# Fitting a minibinder to thymidylate kinase

How does a small protein cover hydrophobic surface when charged side chains lie all around it? That is the problem at this site on thymidylate kinase from Shewanella sp., where aromatic and aliphatic residues sit among arginines, lysines and carboxylates. We examine it through ranked variants of a 72-residue helical minibinder. All structures and binding changes described here are computed predictions, not laboratory observations.

Target sequence: MTQASAKFIVVEGLEGAGKSSAIALIRDFIEKHTGLAPVCTREPGGTPLAERIRDLVKIADPSDPLCDESECLLIYAARAQLVANVIKPALAEGKWVLGDRHNLSSLAYQGGGRGLMPLVEAVSNATLKGFKPDLTLYLDLDPKLGLQRAAKRGELDRIEQQAIDFFERARATYLKLASEDEQIVVIDASQTMAEVHKDILAVLQAMAW

Starting binder: GEENFNEEEREILEKYVDKVIYILSEILGFEPIDREDVREIVFKRFKGIDLKDEEKVKKVMVDIIEKLIFYN

The predicted pose of the binder on its target:
């Protein structure tokens, strides 16, 4: 008579078609495993208020530039709203939740990438209070080959160097956090889509759900 | 959108679109990105920006790329 509680699974990292197909694969797995489609979320977003916050952070006003601290706080406000009004209620109803990004994105990009880790950790602790996914799949892109090709063409320009440094700081943060937490599993996203999907399914099938 | 720029400015912005895609796709290895989506973002974000102001152009380009890594 033991029933497994509903689970919160998050996909982190890669934008675009690779992440979208990974999410579809995981959604299909959950539906086949539980008999119910999961509640799917994206961040920032997923409630009426959180969607307005998403618009604020994405639509810059050149006359009133969004500072890093404000961006971080707005993202966490949207996350807190989504957790309180969508994620936790769905889990309490026995529905699994599949998130497209969650707290780890802020630790990686605002914390590692933008250098705001003390702020991010303080706000995360105050708002989430230990609430976290049961599994996070980080789709890791190793830029080694692209960097080798760029190096052969000469020095990177200032824009290229800053973008790469930002990405590498965020990636290093993801990998460090994954090394410290068994619930964060790294998937090599430089592989073919079929190989990525095979690795994801292996992780999902190995979990004791 | 495009109507806010003369022909020389539009040519410069098209090169900026290509640079964003190059950094994300060719250097960082992201999946192919719809060029029209990036173009819309670049043209919208550069409204009112003096394309001769190299420091401001750099700041805007970096902001575009970082947000595409974050949000899109």
């Amino acid at each position: 008579m033991t029933q497994a509680s509903a689970k919160f699974i998050v996909v982190e990292g890669l934008e675009g078609a690779g992440k979208s197909s990974a999410i579809a694969l995981i959604r299909d797995f959950i539906e086949k495993h539980t008999g119910l489609a999961p509640v799917c979320t994206r961040e920032p977003g997923g409630t009426p208020l959180a969607e307005r916050i998403r618009d604020l952070v994405k639509i810059a006003d050149p006359s009133d530039p969004l500072c890093d601290e404000s961006e971080c706080l707005l993202i966490y406000a949207a996350r807190a709203q989504l957790v309180a009004n969508v994620i936790k209620p769905a889990l309490a109803e026995g529905k699994w939740v599949l998130g497209d990004r969650h707290n780890l994105s802020s630790l990686a990009y605002q914390g590692g990438g933008r250098g705001l880790m003390p702020l991010v950790e303080a706000v995360s602790n105050a708002t989430l209070k230990g609430f976290k996914p049961d599994l996070t799949l980080y789709l890791d892109l190793d830029p080694k080959l692209g960097l080798q090709r760029a190096a052969k063409r000469g020095e990177l320009d200032r824009i290229e160097q800053q973008a790469i440094d930002f990405f590498e700081r965020a990636r290093a943060t993801y990998l460090k956090l994954a090394s410290e937490d068994e619930q964060i599993v790294v998937i090599d996203a430089s592989q073919t889509m079929a190989e990525v999907h095979k690795d994801i399914l292996a992780v999902l099938q190995a979990m004791a759900w | 959108g495009e109507e806010n720029f003369n022909e020389e400015e539009r040519e410069i912005l098209e090169k900026y679109v290509d640079k964003v895609i190059y950094i994300l796709s060719e250097i960082l290895g992201f999946e192919p990105i719809d060029r029209e989506d990036v173009r819309e973002i670049v043209f919208k974000r550069f409204k009112g920006i003096d394309l001769k102001d190299e420091e401001k152009v750099k700041k805007v380009m970096v902001d575009i790329i970082e947000k595409l890594i974050f949000y899109n």

The binder meets the target mainly through helices 1 and 3. Each mutant is built on, and compared with, the best design so far, which we call the working design. Substitutions always refer to the binder.

## Helices 1 and 3 and their neighboring loop

Swapping in Phe30→Met/Pro32→Gly/Lys58→Glu/Ile69→Gly is predicted to leave an about equally good binder. On helix 3, Glu58 replaces a like-charge encounter with the target's Arg158 by a salt bridge, while Gly69 gives up packing against the target's Tyr109, Phe166 and Phe167. In the loop, residue 30 shifts from the target's Leu141 to its Glu15, and residue 32 makes no lasting contact in either form. Gains and losses may cancel. The starting binder remains the working design.

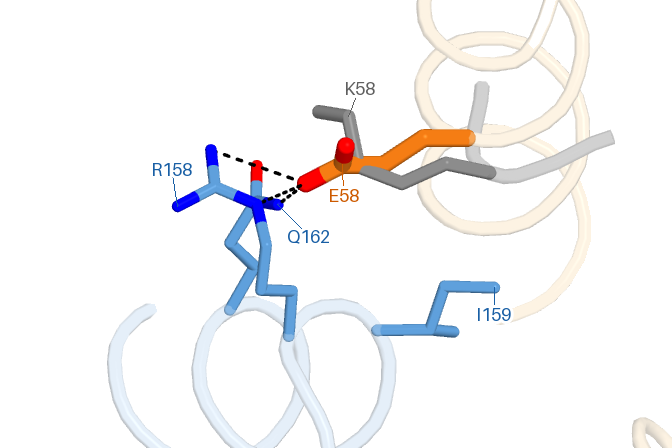
Lys58→Glu near the target's Arg158, Ile159 and Gln162, with the old side chain gray, the new one orange and target residues blue. Here and below, any dashes link polar atoms that lie close in one sampled model; the text counts only contacts that most of the models share.

For Ile27→Leu/Leu28→Ala/Lys58→Glu, the predicted binding verdict is neutral. Glu58 again pairs with the target's Arg158. On helix 1, Leu27 trades the target's Ala150 and Glu160 for its Pro143, Ala163 and Phe167, while the shorter Ala28 leaves that phenylalanine for the target's Leu14. The binder's Tyr22 also loses its hold on the target's Arg153. The helix seems to resettle without net benefit, and nothing is carried forward.

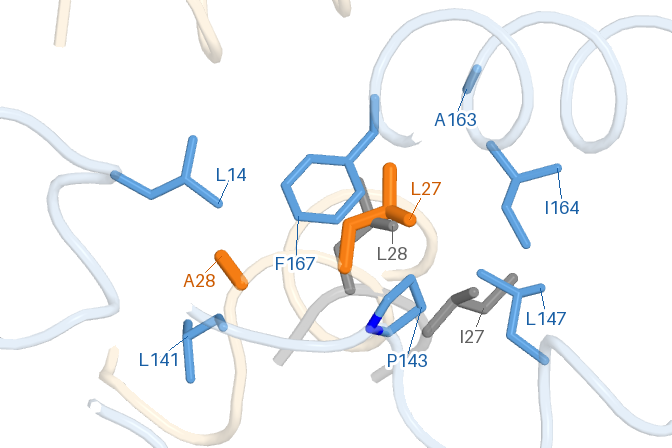
Ile27→Leu/Leu28→Ala, with the old binder overlaid on the new pose, among the target's Leu14, Pro143, Leu147, Ile164 and Phe167.

## Helix 3 and the helix 2 edge

The Phe70→Met/Tyr71→His/Asn72→Tyr mutant looks, in the model, like a better binder than the working design. Met70 keeps the backbone hydrogen bond to the target's Arg101 and the packing with its Tyr109, while exchanging its Gln110 for Arg114 and Phe166. His71 drops a hydrogen bond to the target's Glu71 but stays against its Val57, Lys58 and Ile75. Tyr72 finds no steady partner. A smaller residue at binder position 71 may fit more easily, although the substitutions cannot be credited separately. This becomes the working design.

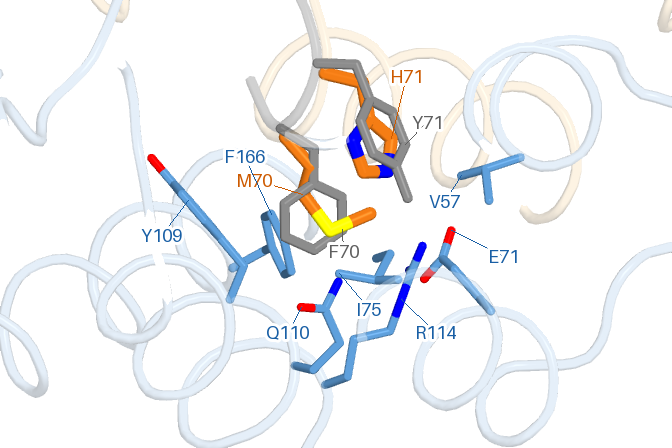
Tyr71→His/Phe70→Met among the target's Val57, Glu71, Ile75, Tyr109, Arg114 and Phe166.

Introducing Phe30→Leu/Arg45→Val/Lys58→Asn/Val62→Tyr leaves predicted binding about the same. Leu30 still rests on the target's Leu14, Asn58 on its Ile159, and Tyr62 on its Ile159 and Gln162. On helix 2, Val45 comes to lie against the target's Ala60. Different side chains keep the same partners, which suggests tolerant positions. The working design is unchanged.

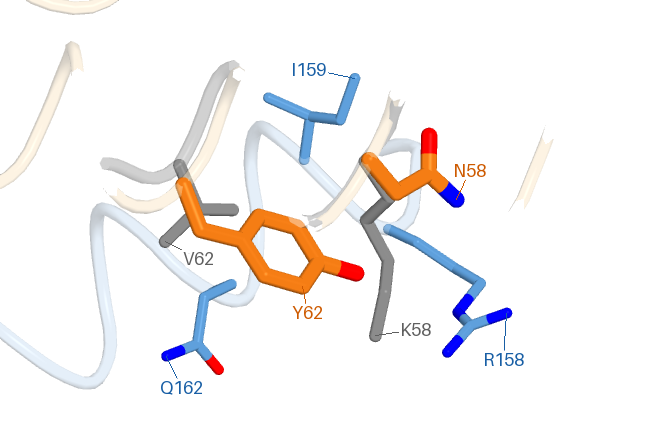
Val62→Tyr/Lys58→Asn beside the target's Arg158, Ile159 and Gln162.

Looking at Glu66→Lys/Ile69→Ala/Met70→Phe, the computed verdict is strongly unfavorable. Glu66 forms a salt bridge with the target's Arg114, whereas Lys66 puts a positive charge beside it. Ala69 leaves the target's Tyr109 and Phe166 for its Phe167, and Phe70 reaches toward its Pro44 and Ile75. The charge reversal is the likeliest cause, since an earlier mutant tolerates even glycine at position 69, but altered packing may contribute. We set this mutant aside.

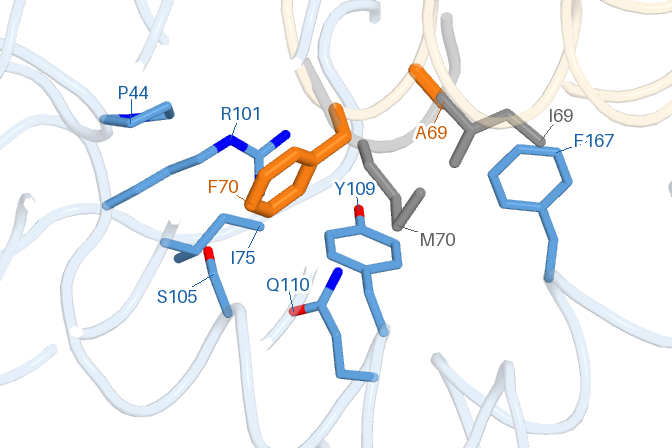
Met70→Phe/Ile69→Ala among the target's Pro44, Ile75, Arg101, Tyr109 and Phe167.

The Lys44→His/Tyr72→Asn mutant is modelled as a slightly better binder than the working design. On helix 2, Lys44 only grazes the target's Ile59 and Pro62, whereas His44 hydrogen-bonds to the backbone of its Ala60. An exposed loop backbone is a natural partner for a polar side chain, which may explain the small gain. The restored Asn72, which brushes the target's Glu15 and Arg101, could also play a part. Both substitutions enter the working design.

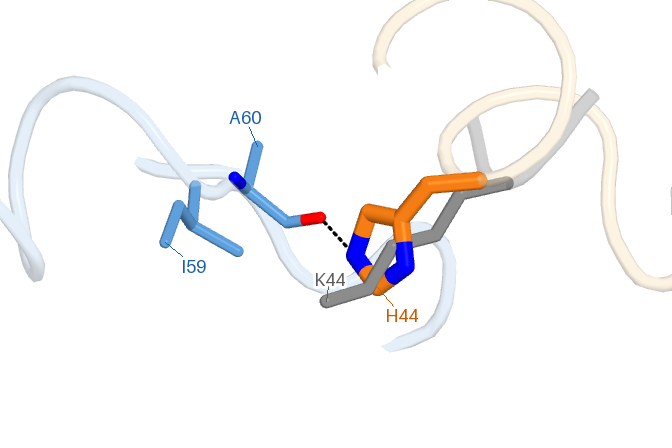
Lys44→His beside the target's Ile59 and Ala60.

## The last turns of helix 3

Swapping in Lys67→His/Met70→Leu is expected to give a weaker binder. His67 lies against the target's Val57 and Lys58 but, being mostly uncharged, does not replace the lysine's salt bridge to its Glu71. Leu70 keeps the target's Tyr109 and trades its Arg114 and Phe166 for Gln110. The binder's His44 also loses its hydrogen bond. The missing charge pair is a plausible cause, though it is not tested alone. Neither substitution is kept.

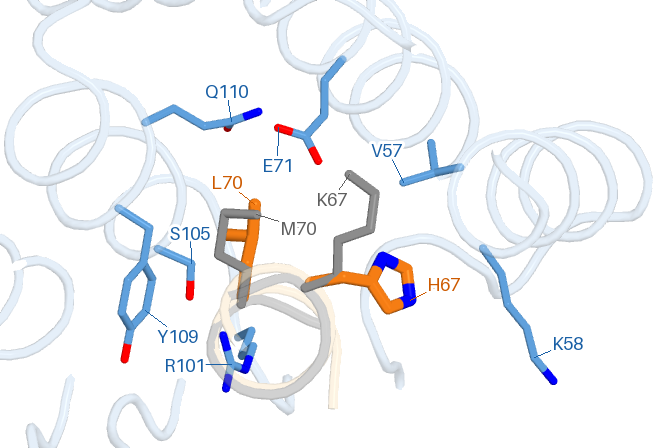
Met70→Leu/Lys67→His among the target's Val57, Lys58, Glu71, Arg101, Tyr109 and Gln110.

For Tyr22→Arg/Glu66→Tyr/Met70→Leu, the predicted verdict is neutral. On helix 1, Arg22 exchanges contact with the target's Arg153 for a salt bridge to its Glu160. Tyr66 cannot form the salt bridge to the target's Arg114, but packs against that residue, its Glu71, Tyr109 and Phe166, and hydrogen-bonds to its Gln110. Leu70 now touches the target's Pro44. Broad aromatic packing may thus compensate for the lost carboxylate at position 66. Leucine's presence at position 70 here also points toward His67 as the previous mutant's liability. The working design stands.

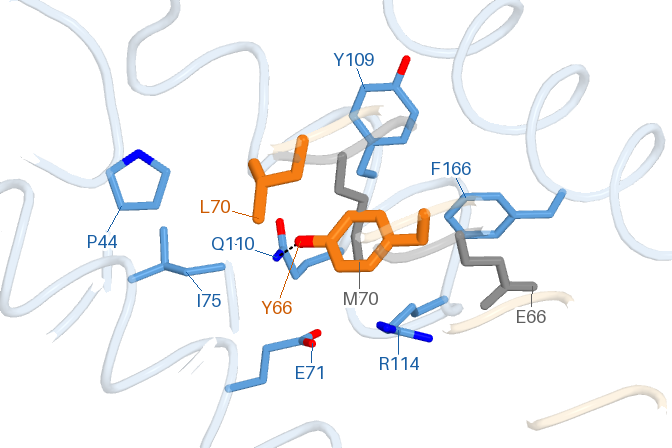
Met70→Leu/Glu66→Tyr among the target's Pro44, Glu71, Tyr109, Gln110, Arg114 and Phe166.

The Ile41→Val/Lys67→Arg/His71→Leu mutant looks, by prediction, like neither a better nor a worse binder. Arg67 preserves the salt bridge to the target's Glu71 and adds a hydrogen bond to the backbone of its Leu66. Leu71 trades the target's Ile75 for its Pro44, and Val41 gains contact with its Lys58. Meanwhile, helix 1 loses some contacts, including the hydrogen bond from Tyr22 to the target's Arg153, which may offset these additions. We keep the working design.

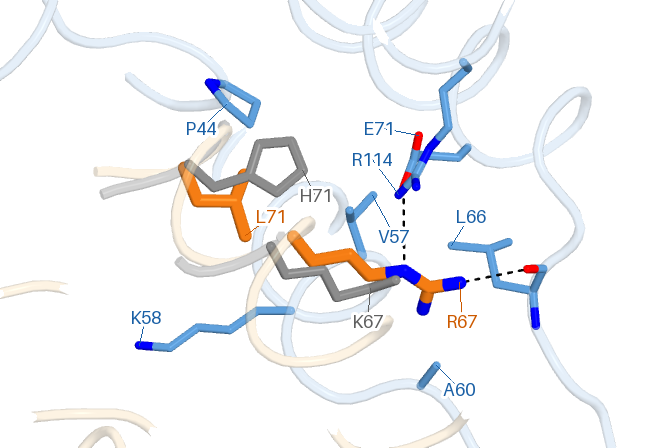
His71→Leu/Lys67→Arg among the target's Pro44, Val57, Lys58, Leu66 and Glu71.

Introducing Lys58→Glu/Lys67→Arg/Met70→Phe/His71→Leu is predicted to give a stronger binder. Glu58 takes over the salt bridge to the target's Arg158 from the binder's Glu55, removing a like-charge pairing. Arg67 holds the target's Glu71 and hydrogen-bonds to the backbone of its Val57 and Leu66. Phe70 retains the target's Tyr109 and Phe166 while extending to its Val57, Glu71 and Ile75. Leu71 covers the target's Pro44, Val57 and Lys58.

Each substitution has already appeared in a mutant with no predicted gain, so context seems to matter. One reading is that Leu71, by leaving the target's Ile75, makes room for the Phe70 ring. All four pass into the working design.

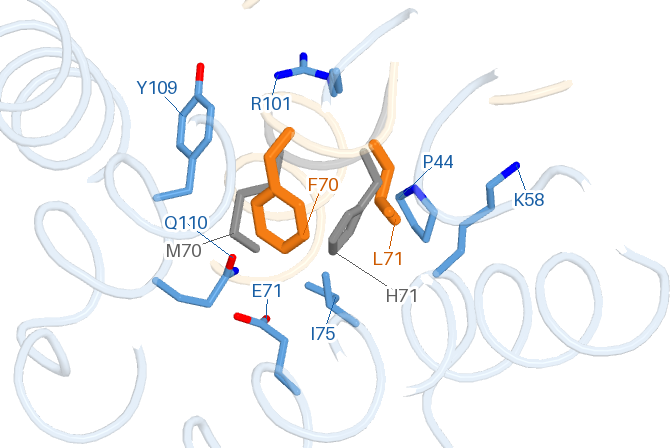
Met70→Phe/His71→Leu among the target's Pro44, Lys58, Glu71, Ile75, Arg101 and Tyr109.

## The interface rim and helix 1

Looking at His44→Trp/Arg45→Met, the computed verdict is neutral. His44 now rests on the target's Ile59, and the larger Trp44 extends to its Asp61 and Pro62 while hydrogen-bonding to that loop's backbone. Met45 largely releases the target's Ala60, and the binder's Phe70 loses the target's Phe166. Extra contact at the rim need not improve the whole interface, and the mutant is not adopted.

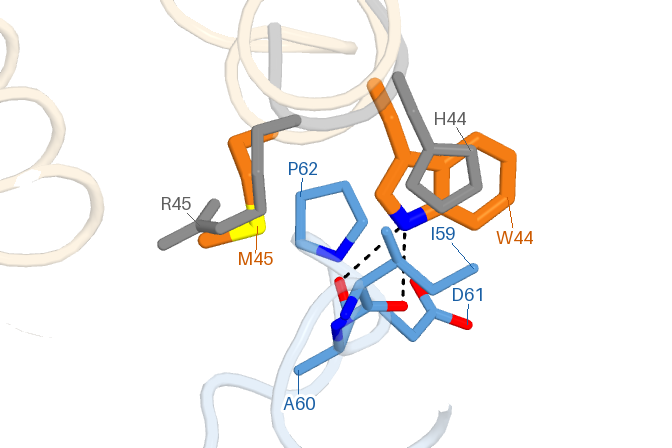
His44→Trp/Arg45→Met along the target's Ile59, Ala60, Asp61 and Pro62.

The Glu14→Asp/Phe30→Met/Arg67→Lys/Asn72→Ser mutant is modelled as about level with the working design. Binder position 14 stays clear of the target, and Met30 keeps the target's Leu14 but not its Glu15. Lys67 gives up arginine's hydrogen bonds to the target backbone yet retains the salt bridge to its Glu71. The backbone of Ser72 bonds to the target's Lys19 and Arg101. This suggests that positive charge matters more at position 67 than the residue supplying it. Nothing is carried forward.

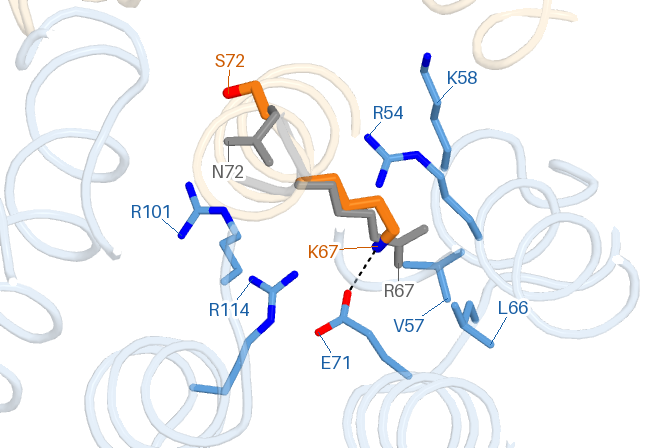
Arg67→Lys/Asn72→Ser among the target's Arg54, Val57, Leu66, Glu71 and Arg101.

Swapping in Phe30→Ile/His44→Asn is expected to leave a similarly good binder. Ile30 stays on the target's Leu14 while leaving its Glu15, and Asn44 only skims the target loop around Ile59, where histidine packs. These peripheral contacts appear to carry little weight, in keeping with the small effect that accompanies the arrival of His44. The working design stays as it is.

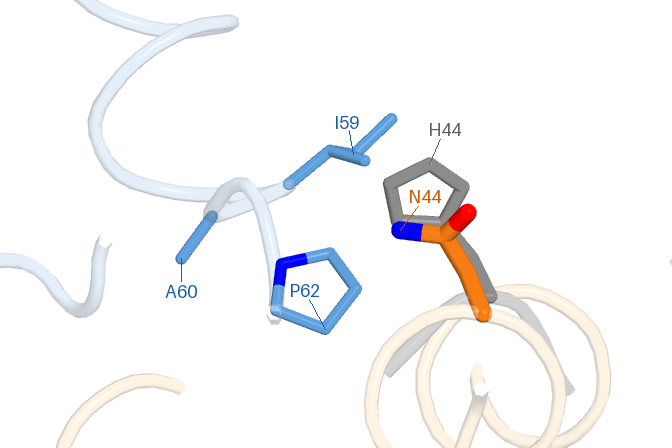
His44→Asn beside the target's Ile59, Ala60 and Pro62.

For Ile27→Ala/His44→Asn/Arg45→Gln/Asn72→Leu, the predicted binding verdict is unfavorable. Ile27 fills the space among the target's Ala150, Glu160 and Ile164. Ala27 abandons these for the target's Leu147 and a backbone hydrogen bond with its Lys144. Asn44 still touches the target's Ile59, Gln45 bonds to the backbone of its Ala60, and Leu72 makes only glancing contact. Lost hydrophobic bulk at position 27 is the most plausible cause, as an earlier mutant tolerates leucine there, but the other substitutions may share in it. The mutant is set aside.

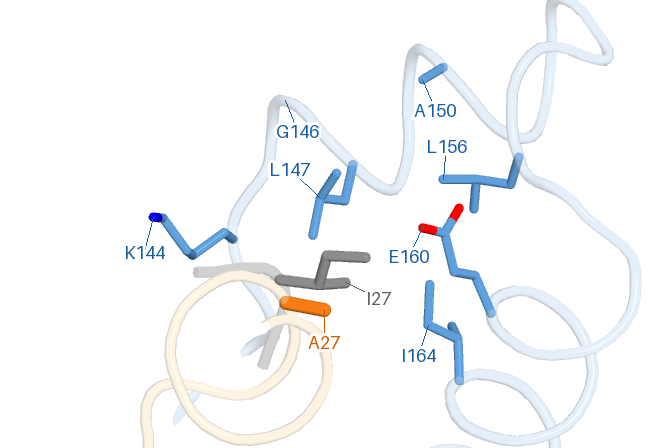
Ile27→Ala among the target's Lys144, Leu147, Ala150, Glu160 and Ile164.

## The interface as a whole

The best design of the series differs from the start by Lys44→His/Lys58→Glu/Lys67→Arg/Tyr71→Leu, with positions 70 and 72 back at their starting residues. It is predicted to bind far better than the starting design, and its interface is modelled with confidence.

Its sequence is: GEENFNEEEREILEKYVDKVIYILSEILGFEPIDREDVREIVFHRFKGIDLKDEEKVEKVMVDIIERLIFLN

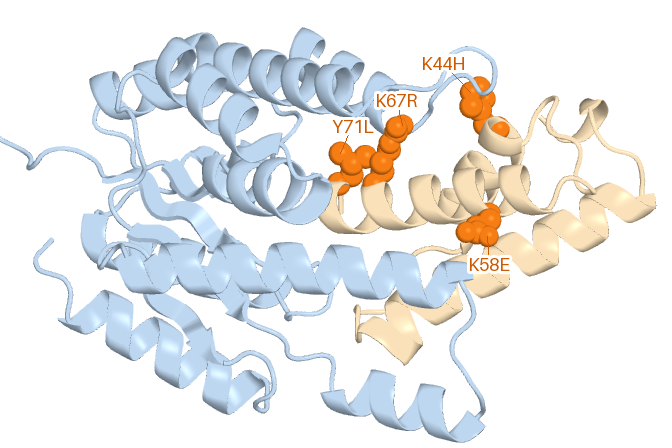
The whole final complex, with the target pale blue, the binder pale orange and the side chains that differ from the start as orange spheres.

Because every mutant combines substitutions, the preferences of single positions remain inferences. The predictions favor a helix 3 whose charges complement the target's: glutamate at 58 facing its Arg158, glutamate at 66 facing its Arg114, and arginine or lysine at 67 facing its Glu71. Tyrosine appears to be a workable alternative at 66. At the helix tip they favor Ile69, Phe70 and Leu71 together, spanning the target's aromatic patch at Tyr109 and Phe166 and its aliphatic patch at Pro44, Val57 and Ile75.

On helix 1, they favor a bulky aliphatic side chain at position 27. Histidine at binder position 44 may help slightly, while positions 30, 45 and 72 accept varied residues. They argue against a positive charge at 66, loss of the positive charge at 67, and trimming residue 27 to alanine.